Reading a nanobody interface through its mutants

A phenylalanine sits partway along a strand whose backbone is open to hydrogen bonding with a partner. It belongs to our target, a putative restriction endonuclease domain-containing protein from an unclassified Streptomyces, possibly represented here by just one domain. The binder is a nanobody.

Target sequence: MSAPMSYRPDVFRMILEVTSSNWADDTGTKVDAYARADVPVYVIADRHHDEVVIYTDPRAARYRLRRTFKRGTTLPLPDHLGVNIELSVDMLLD

Starting nanobody: EVQLVESGGGLVRAGGSLRLSCAASLRTDPNILNIVGWFRQDPGKEREFVAAISGSGRSTSYPDSVKGRFTISKDNARNAVYLQMNNLKPEDTAVYYCAVLRLGKGGGYLYTYWGQGTQVTVSS

Predicted starting complex, target first:
């Protein structure tokens, strides 16, 4: 079929939280809970600190890698789709 | 369900321009992050990120390889996203795909919807 198509999307397990006033929950209790659930990528669009934080590599109920990105920079999303998507911090804080 | 239809590809000489269009029927939801992007792929190679625009249209992103030559934009009234490609080079030859990344805030999955692609060929 060659019509405009609706087909099943590629799916990757990750969580995005957007926060400004409840920062402590997103960077404390939730971080540990998501690592225990083996969520491969946890992204916080942190409007309180005007930054994006990415947690990856969950092992033994903890994320082993935490990276912080400021406005004016870009960050990759996971390359599980055979592509490397570069998104700006400004886009995620939008 | 997301439907994406690309158009505007073709054959153009180096130095020329093309404008790609993506008709993207997206339902607005304040709890869903939508990012629309363009990607390209040569036969036998990995798909390459080309441009992205936020759901609001306020933020854009480009890799260095196309920065200054390509511009992504939205027309919300037409549910369309455009890629204006200027000063085209033979290296830009590829199939160009529109994609939508959807991620529910507090949700557990990133969904990426792909169009069928449109061929761009840049001759010397």
């Amino acid at each position: 079929m060659s019509a405009p198509m609706s087909y099943r999307p590629d799916v990757f397990r990750m969580i995005l939280e957007v926060t400004s006033s409840n920062w402590a929950d997103d960077t404390g209790t939730k971080v540990d809970a998501y690592a225990r659930a083996d969520v491969p990528v946890y992204v916080i669009a942190d409007r309180h600190h005007d930054e994006v934080v990415i947690y990856t590599d969950p092992r033994a109920a903890r994320y082993r890698l935490r990276r912080t990105f400021k406005r004016g920079t870009t960050l990759p999303l996971p390359d599980h789709l055979g592509v490397n998507i570069e998104l700006s911090v400004d886009m995620l804080l939008d | 369900e997301v439907q994406l239809v690309e158009s505007g590809g073709g054959l153009v000489r180096a130095g020329g321009s093309l404008r790609l269009s993506c008709a993207a029927s997206l339902r607005t939801d304040p709890n869903i992050l939508n990012i629309v992007g363009w990607f390209r792929q040569d036969p036998g190679k990995e798909r390459e990120f080309v441009a992205a625009i936020s759901g609001s249209g306020r933020s854009t992103s480009y890799p260095d390889s196309v920065k200054g030559r390509f511009t992504i934009s939205k027309d919300n009234a037409r549910n369309a996203v455009y890629l204006q490609m200027n000063n085209l080079k033979p290296e830009d030859t590829a199939v160009y795909y529109c994609a939508v990344l959807r991620l529910g805030k507090g949700g557990g999955y990133l969904y990426t919807y792909w169009g069928q692609g449109t061929q761009v060929t840049v001759s010397s």

All structures and effects on binding come from a computer model, and none is measured. Numbering runs sequentially along each chain, without an antibody scheme.

At the start, the binder's CDR3 loop forms backbone hydrogen bonds with target Asp10, Phe12, Met14 and Leu16. Its CDR1, CDR2 and framework cover a second stretch of the target, from Val83 to Asp94. Every mutation is in the binder, and each mutant is made from and compared with the template, the best design so far.

1. What do Gly104→Leu, Gly107→Leu and Tyr113→Arg do together in CDR3? Prediction: They destabilize the modelled complex. The glycines only graze the target strand, and neither leucine finds a lasting contact. Arg113 gives up the tyrosine's packing against target Pro9 and just brushes Met5. Binder Gly106 and Trp114 also lose hydrogen bonds to target Leu16 and Asp10, respectively. No single mutation can be blamed.

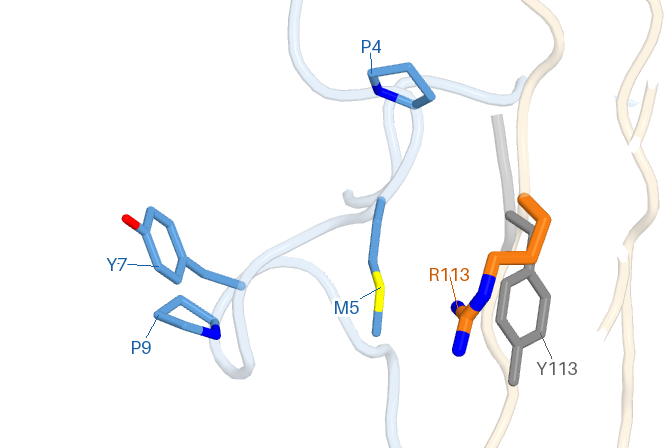
Tyr113→Arg near target Met5, Tyr7 and Pro9, with the old side chain gray, the new one orange and target residues blue. Each close-up shows one of several predicted models, with close polar atoms joined by dashes; the description keeps to bonds found in a majority of the models.

2. What follows from Thr112→Ile in CDR3? Prediction: The mutant is more likely to bind, by the model, and becomes the template. Both residues bond to target Asp10 through the backbone, but isoleucine also packs against target Phe12, as binder Leu110 now does. Trading a hydroxyl for more hydrocarbon probably suits this nonpolar patch, although binder Ser59 loses its hydrogen bond to target Asp94.

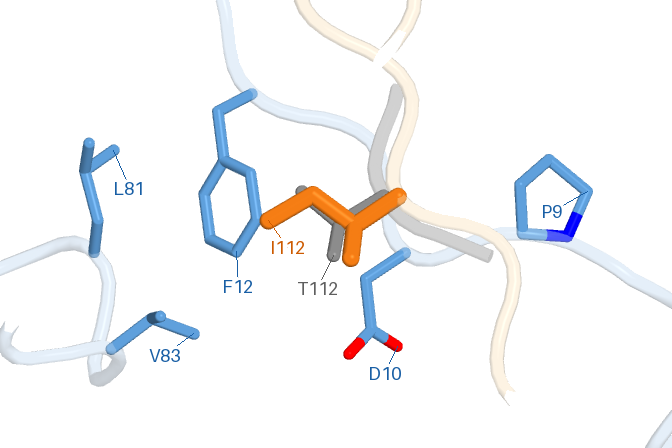
Thr112→Ile among target Asp10, Phe12, Leu81 and Val83.

3. How does Tyr113→His compare with the new template? Prediction: By the model, it is less likely to bind. Histidine still rests against target Pro9, and binder Ser59 regains its bond to target Asp94, so the contacts alone do not explain the result. A smaller, more polar ring may cover the proline less well.

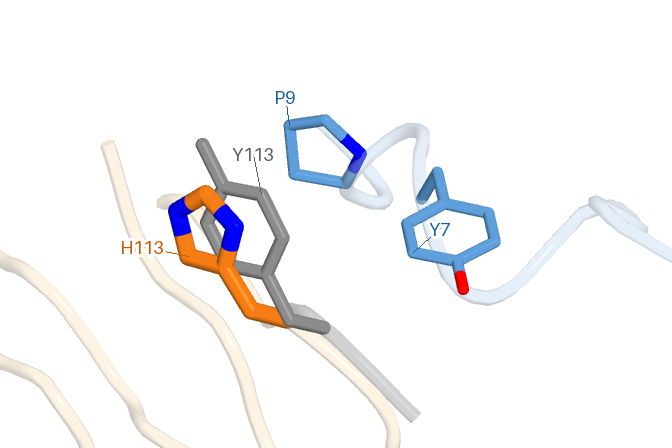
Tyr113→His beside target Tyr7 and Pro9.

4. What is the effect of Ser56→Thr in CDR2? Prediction: The modelled stability is about the same, and the template stays. Threonine keeps the hydrogen bond to target Asp94 and adds packing against it, while binder Gln3 loses contact with target Tyr7. The extra methyl group at the tip of the target chain brings no evident net gain.

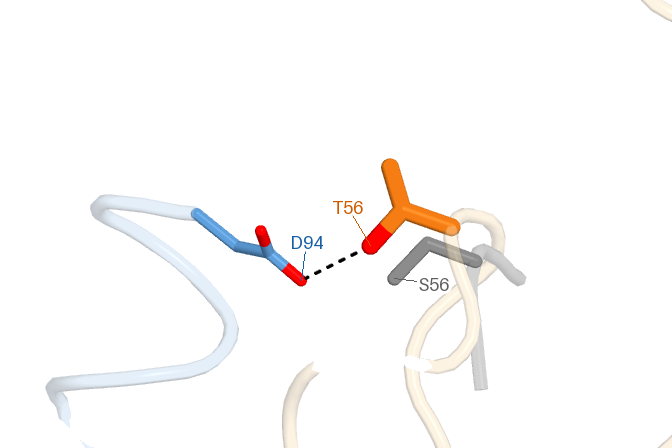
Ser56→Thr next to target Asp94.

5. How does CDR3 respond to Gly104→Tyr, Leu110→Gln and Tyr111→Ser? Prediction: The trio stabilizes the modelled complex and is carried forward. Gln110 keeps leucine's backbone bond to target Phe12 and its packing against Phe12 and Met14, and adds a hydrogen bond to the Met14 backbone. Ser111 retains target Pro9 but releases Val11, and Tyr104, like the glycine, only skims target Leu16. Binder Tyr109 loses its backbone bond to target Met14. The glutamine's amide is a plausible source of the gain, but this mutant does not isolate it.

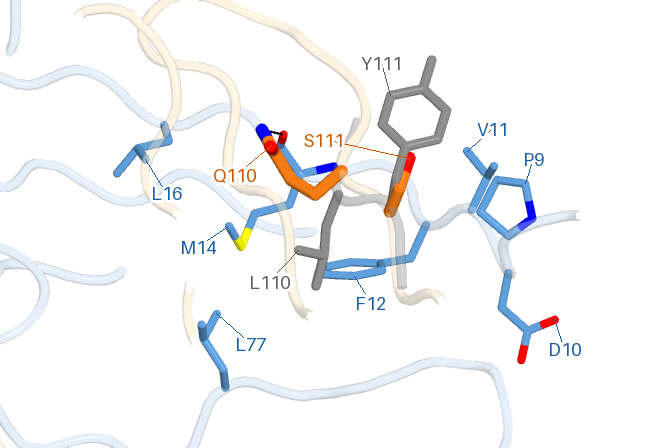
Leu110→Gln and Tyr111→Ser along target Pro9, Val11, Phe12 and Met14.

6. What happens with Leu101→Asn, Tyr109→Ile and Tyr113→Leu? Prediction: The mutant is far less likely to bind, by the model, which cannot place it reliably on the target. In the template, these three CDR3 residues cover target Phe12, Val11 and Arg13, and Tyr7 and Pro9, respectively. Removing two rings and putting an amide beside Phe12 may undo too much nonpolar packing at once.

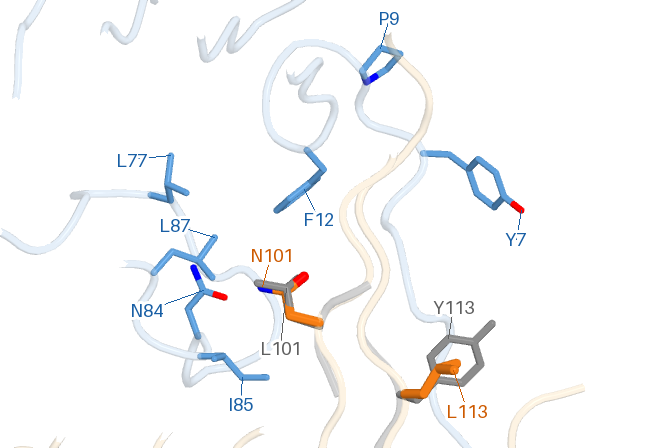
Leu101→Asn and Tyr113→Leu, with target Tyr7, Pro9, Phe12 and Leu87.

7. Where do Ser56→Ala, Tyr109→Phe and Ser111→Ile leave the design? Prediction: It is less likely to bind, by the model. Position 56 hardly reaches target Asp94 with either side chain. Phe109 lies against target Val11 and Arg13 as the tyrosine does, and Ile111 contacts target Val11 in place of Pro9. That shift or the two missing hydroxyls at 56 and 109 could matter, but the cause is unclear.

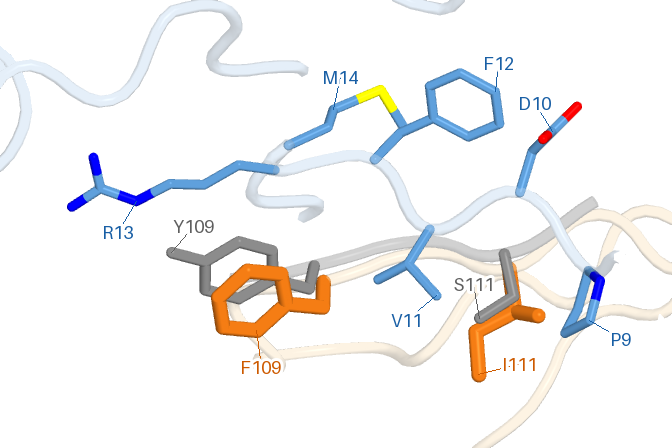
Tyr109→Phe and Ser111→Ile near target Pro9, Val11 and Arg13.

8. What comes of Ile53→Trp and Thr60→Phe in CDR2, together with Ile112→Tyr? Prediction: They strongly destabilize the modelled complex. The original CDR2 residues lightly touch target Met91, and neither new ring holds a contact. Tyr112 keeps target Asp10 and Phe12 and reaches Leu81, yet binder Phe49 and Ser61 lose target Glu86, and Ser111 loses target Pro9. The combined bulk may disturb how the binder sits.

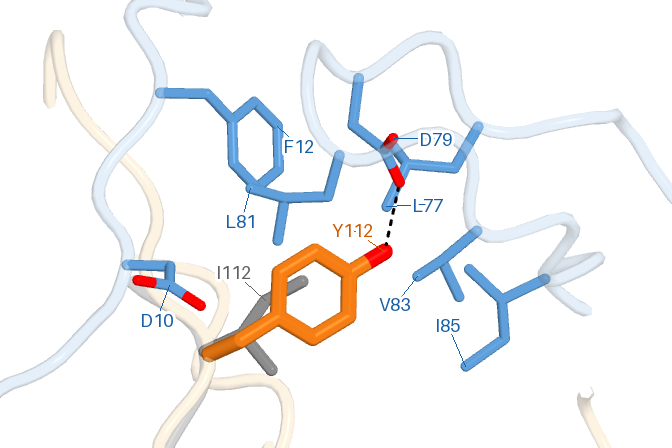
Ile112→Tyr among target Asp10, Phe12, Leu81 and Val83.

9. What if Gln110→Leu and Ser111→Tyr restore two starting residues, with Tyr104 kept? Prediction: The reversal destabilizes the modelled complex. Tyr111 recovers target Val11, but Leu110 cannot make the side-chain hydrogen bond to the target Met14 backbone, and binder Leu101 moves from target Phe12 to Ile85. Tyr104 alone therefore seems insufficient to account for the gain in mutant 5.

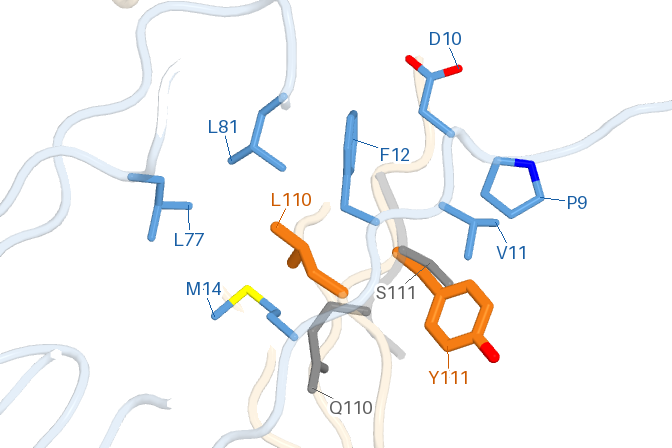
Gln110→Leu and Ser111→Tyr beside target Pro9, Val11, Phe12 and Met14.

10. How do Lys105→Arg, Gly106→Ser and Tyr113→Arg fare? Prediction: The model makes this mutant less likely to bind. Arg105 adds a backbone bond to target Val18 but, like lysine, lies near the positive charge of target Arg47. Ser106 bonds to target Glu17 in place of glycine's backbone bond to Leu16. Arg113 leaves target Tyr7 and Pro9 for a salt bridge with Asp10, and binder Ile112 loses target Phe12. The new polar contacts apparently do not repay the losses.

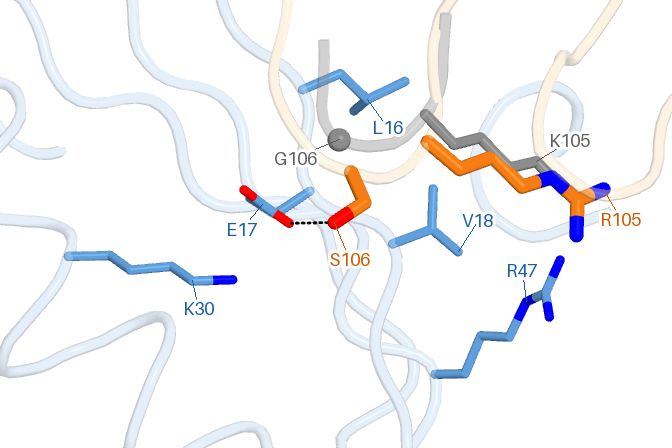
Lys105→Arg and Gly106→Ser near target Leu16, Glu17, Val18 and Arg47.

11. What does Ser59→Met do in CDR2? Prediction: Methionine destabilizes the modelled complex. Serine fits against target Asp90 and Met91 in a short helix, whereas methionine contacts Asp90 and Asp94. Binder Leu33, Phe39 and Phe49 lose target Leu92, Val83 and Ile85, respectively. A long nonpolar chain probably suits these acidic neighbors poorly and nudges the surrounding surface out of place.

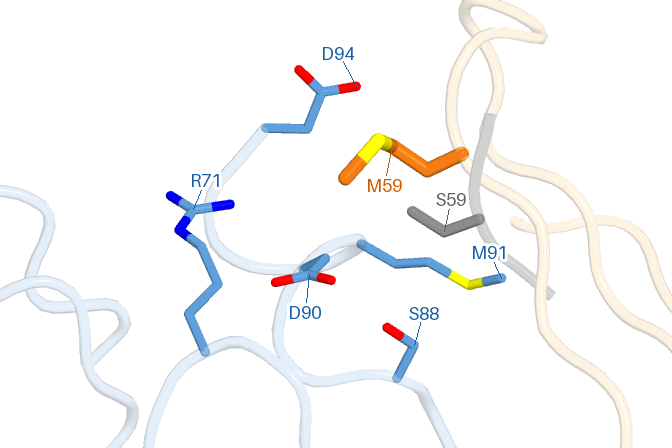
Ser59→Met beside target Asp90, Met91 and Asp94.

12. How does the complex respond to Ser111→Arg? Prediction: The mutant is about as likely to bind as the template, by the model, and is not adopted. Both side chains touch target Pro9, and arginine forms no salt bridge with nearby target Asp10. Its charged end may simply point into solvent.

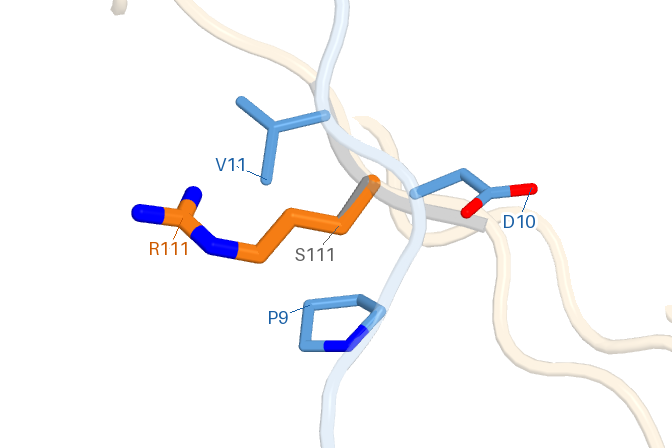
Ser111→Arg near target Pro9, Asp10 and Val11.

13. What about Ser111→Phe with Tyr113→Trp? Prediction: The pair leaves the modelled stability essentially unchanged, so the template stays. Phe111 adds target Val11 to the existing Pro9 contact, and Trp113 covers target Tyr7 and Pro9 as tyrosine does. Set beside the histidine mutant, this suggests that a large aromatic ring suits position 113.

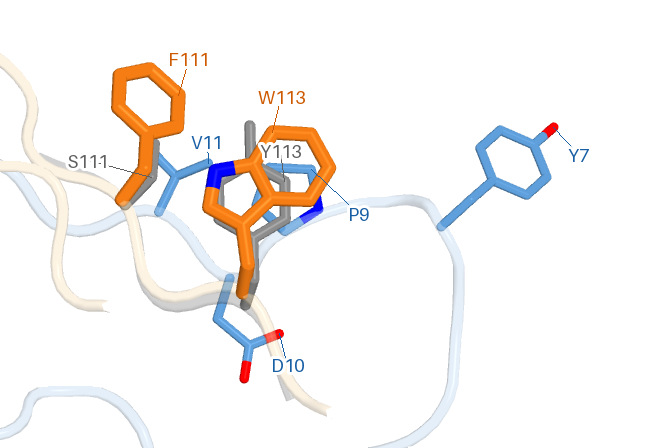
Ser111→Phe and Tyr113→Trp alongside target Tyr7, Pro9 and Val11.

14. What results from Ala52→Ser, Leu101→Asp and Gly106→Leu? Prediction: Binding becomes far less likely, by the model, and no dependable arrangement emerges. In the template, Ala52 touches target Met91, Leu101 touches target Phe12, and Gly106 bonds to the target Leu16 backbone. Burying a charge beside Phe12 would be costly, and leucine might restrict the loop at 106, but these effects cannot be separated.

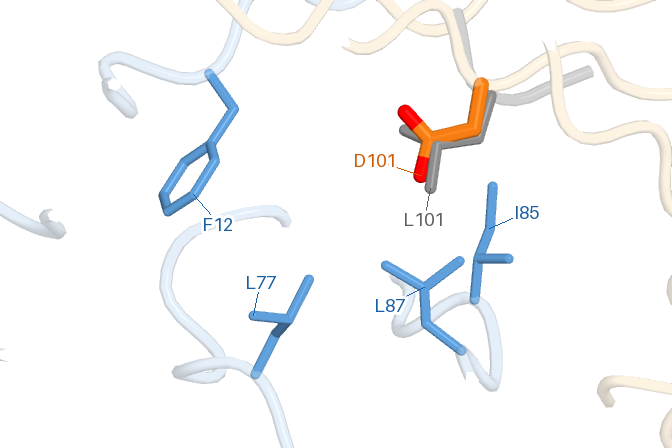
Leu101→Asp with target Phe12, Leu77, Ile85 and Leu87.

15. What is the effect of Tyr104→Asn? Prediction: The complex is neither stabilized nor destabilized appreciably in the model, and Tyr104 stays. Both residues make only glancing contact with target Leu16. The ring seems dispensable, which again points to position 110 or 111 for the gain in mutant 5.

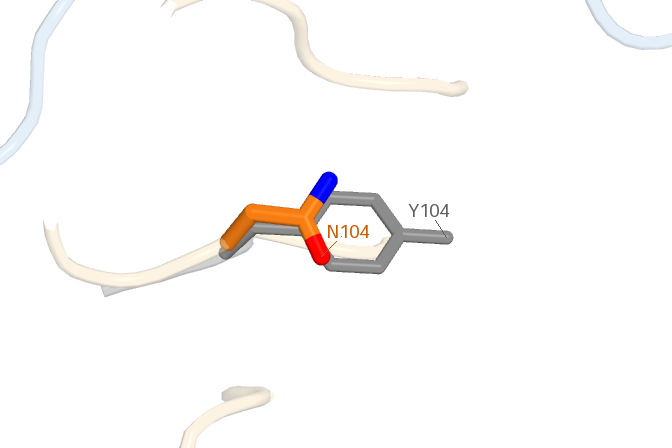
Tyr104→Asn, with no target residue close enough to be drawn.

16. What does Leu103→Arg do in CDR3? Prediction: This mutant is less likely to bind, by the model. Arginine exchanges leucine's packing against target Leu16 for a salt bridge with Glu17. Binder Leu33 shifts from target Leu92 to Leu16, while Ile35 and Phe39 lose target Leu87 and Val83. The salt bridge, which must compete with water, probably cannot replace the nonpolar fit.

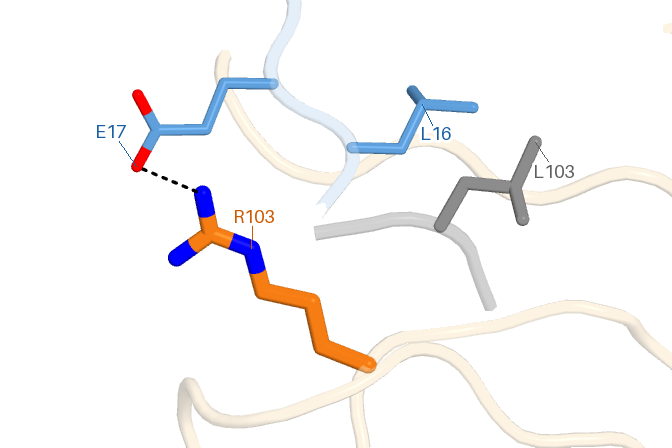
Leu103→Arg near target Leu16 and Glu17, with the old binder laid onto the new pose.

17. How do Ser59→Ala and Leu101→Pro act together? Prediction: They greatly destabilize the modelled complex. Ala59 preserves serine's contacts with target Asp90 and Met91. Pro101, however, loses target Phe12 and finds no substitute, and binder Leu103 comes away from target Leu16. Proline is the likelier cause, since it both shortens the side chain and constrains the backbone at the base of CDR3.

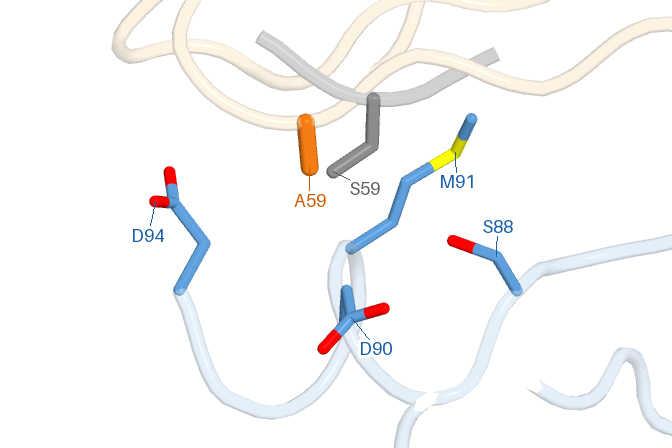
Ser59→Ala beside target Asp90, Met91 and Asp94.

18. What follows from Arg102→Lys and Gly108→Lys? Prediction: The pair stabilizes the modelled complex, and this mutant becomes the template. Neither residue at 102 holds on to the target, and Lys108 keeps glycine's backbone bond to target Met14. Binder Ile112 shifts from target Phe12 to Asp10 and Val83. The contacts offer no clear explanation, though replacing a glycine may steady the loop.

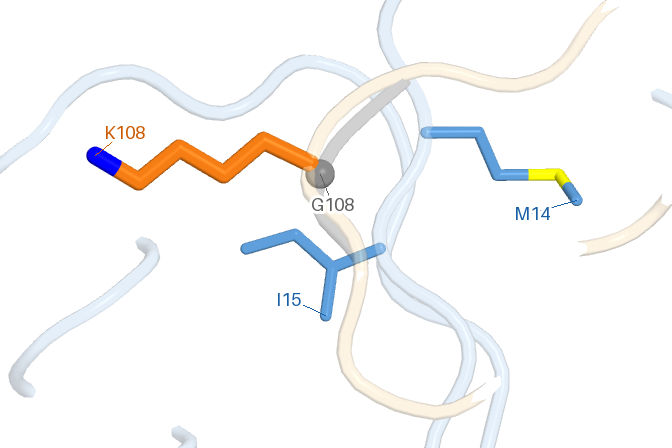
Gly108→Lys next to target Met14 and Ile15.

19. What is the outcome of Leu101→Phe with Tyr113→Leu? Prediction: By the model, the mutant is much less likely to bind. Leu101 spans target Phe12 and Leu87, whereas phenylalanine touches Ile85 instead. Leu113 keeps target Tyr7 but loses Pro9. Both new side chains are hydrophobic, so shape appears to matter as well, although their separate costs are unknown.

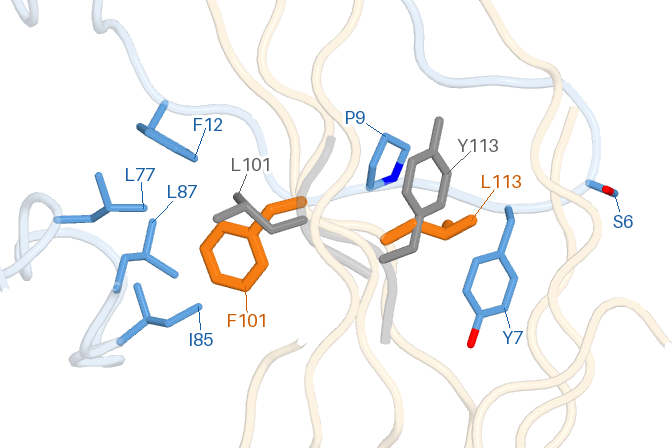
Leu101→Phe and Tyr113→Leu among target Tyr7, Pro9, Phe12, Ile85 and Leu87.

The best design overall is mutant 18, which carries Arg102→Lys, Gly104→Tyr, Gly108→Lys, Leu110→Gln, Tyr111→Ser and Thr112→Ile. By the model, it is far more likely to bind than the starting nanobody, and its interface is predicted with confidence.

Final nanobody: EVQLVESGGGLVRAGGSLRLSCAASLRTDPNILNIVGWFRQDPGKEREFVAAISGSGRSTSYPDSVKGRFTISKDNARNAVYLQMNNLKPEDTAVYYCAVLKLYKGGKYQSIYWGQGTQVTVSS

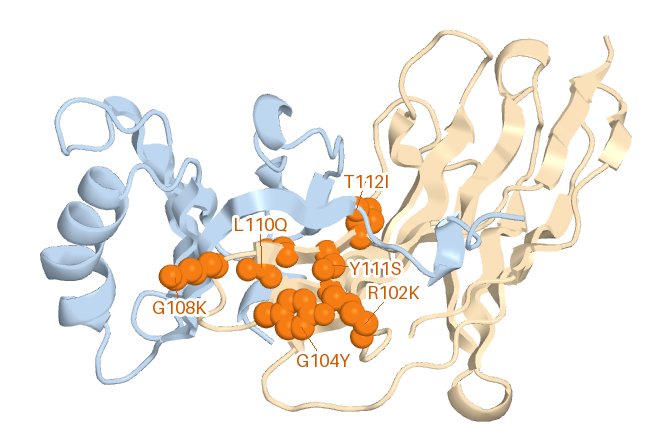
The whole final complex, with the target pale blue, the binder pale orange and side chains that differ from the start as orange spheres.

For this target, the predictions favor a CDR3 whose backbone pairs with the exposed strand, binder positions 106, 108, 110 and 112 meeting target Leu16, Met14, Phe12 and Asp10. Along that strand they favor isoleucine over threonine at binder 112, leucine at 103 against target Leu16, and a large aromatic at 113 over target Tyr7 and Pro9. Glutamine at 110, which both packs and hydrogen-bonds, appears helpful, though it is never tested alone. Leucine seems best at 101, against target Phe12 and Leu87: every mutant that replaces it fares far worse in the model, always with other mutations present.

On the second surface, the predictions favor retaining the nonpolar contacts of binder Leu33, Ile35, Phe39 and Phe49 around target Ile85, Leu87, Met91 and Leu92, with a small residue at binder 59. Binder positions 56, 104 and 111 accept some variation. The predictions argue against piling bulk into CDR2, placing polar groups or proline at 101, and trading nonpolar packing for a salt bridge.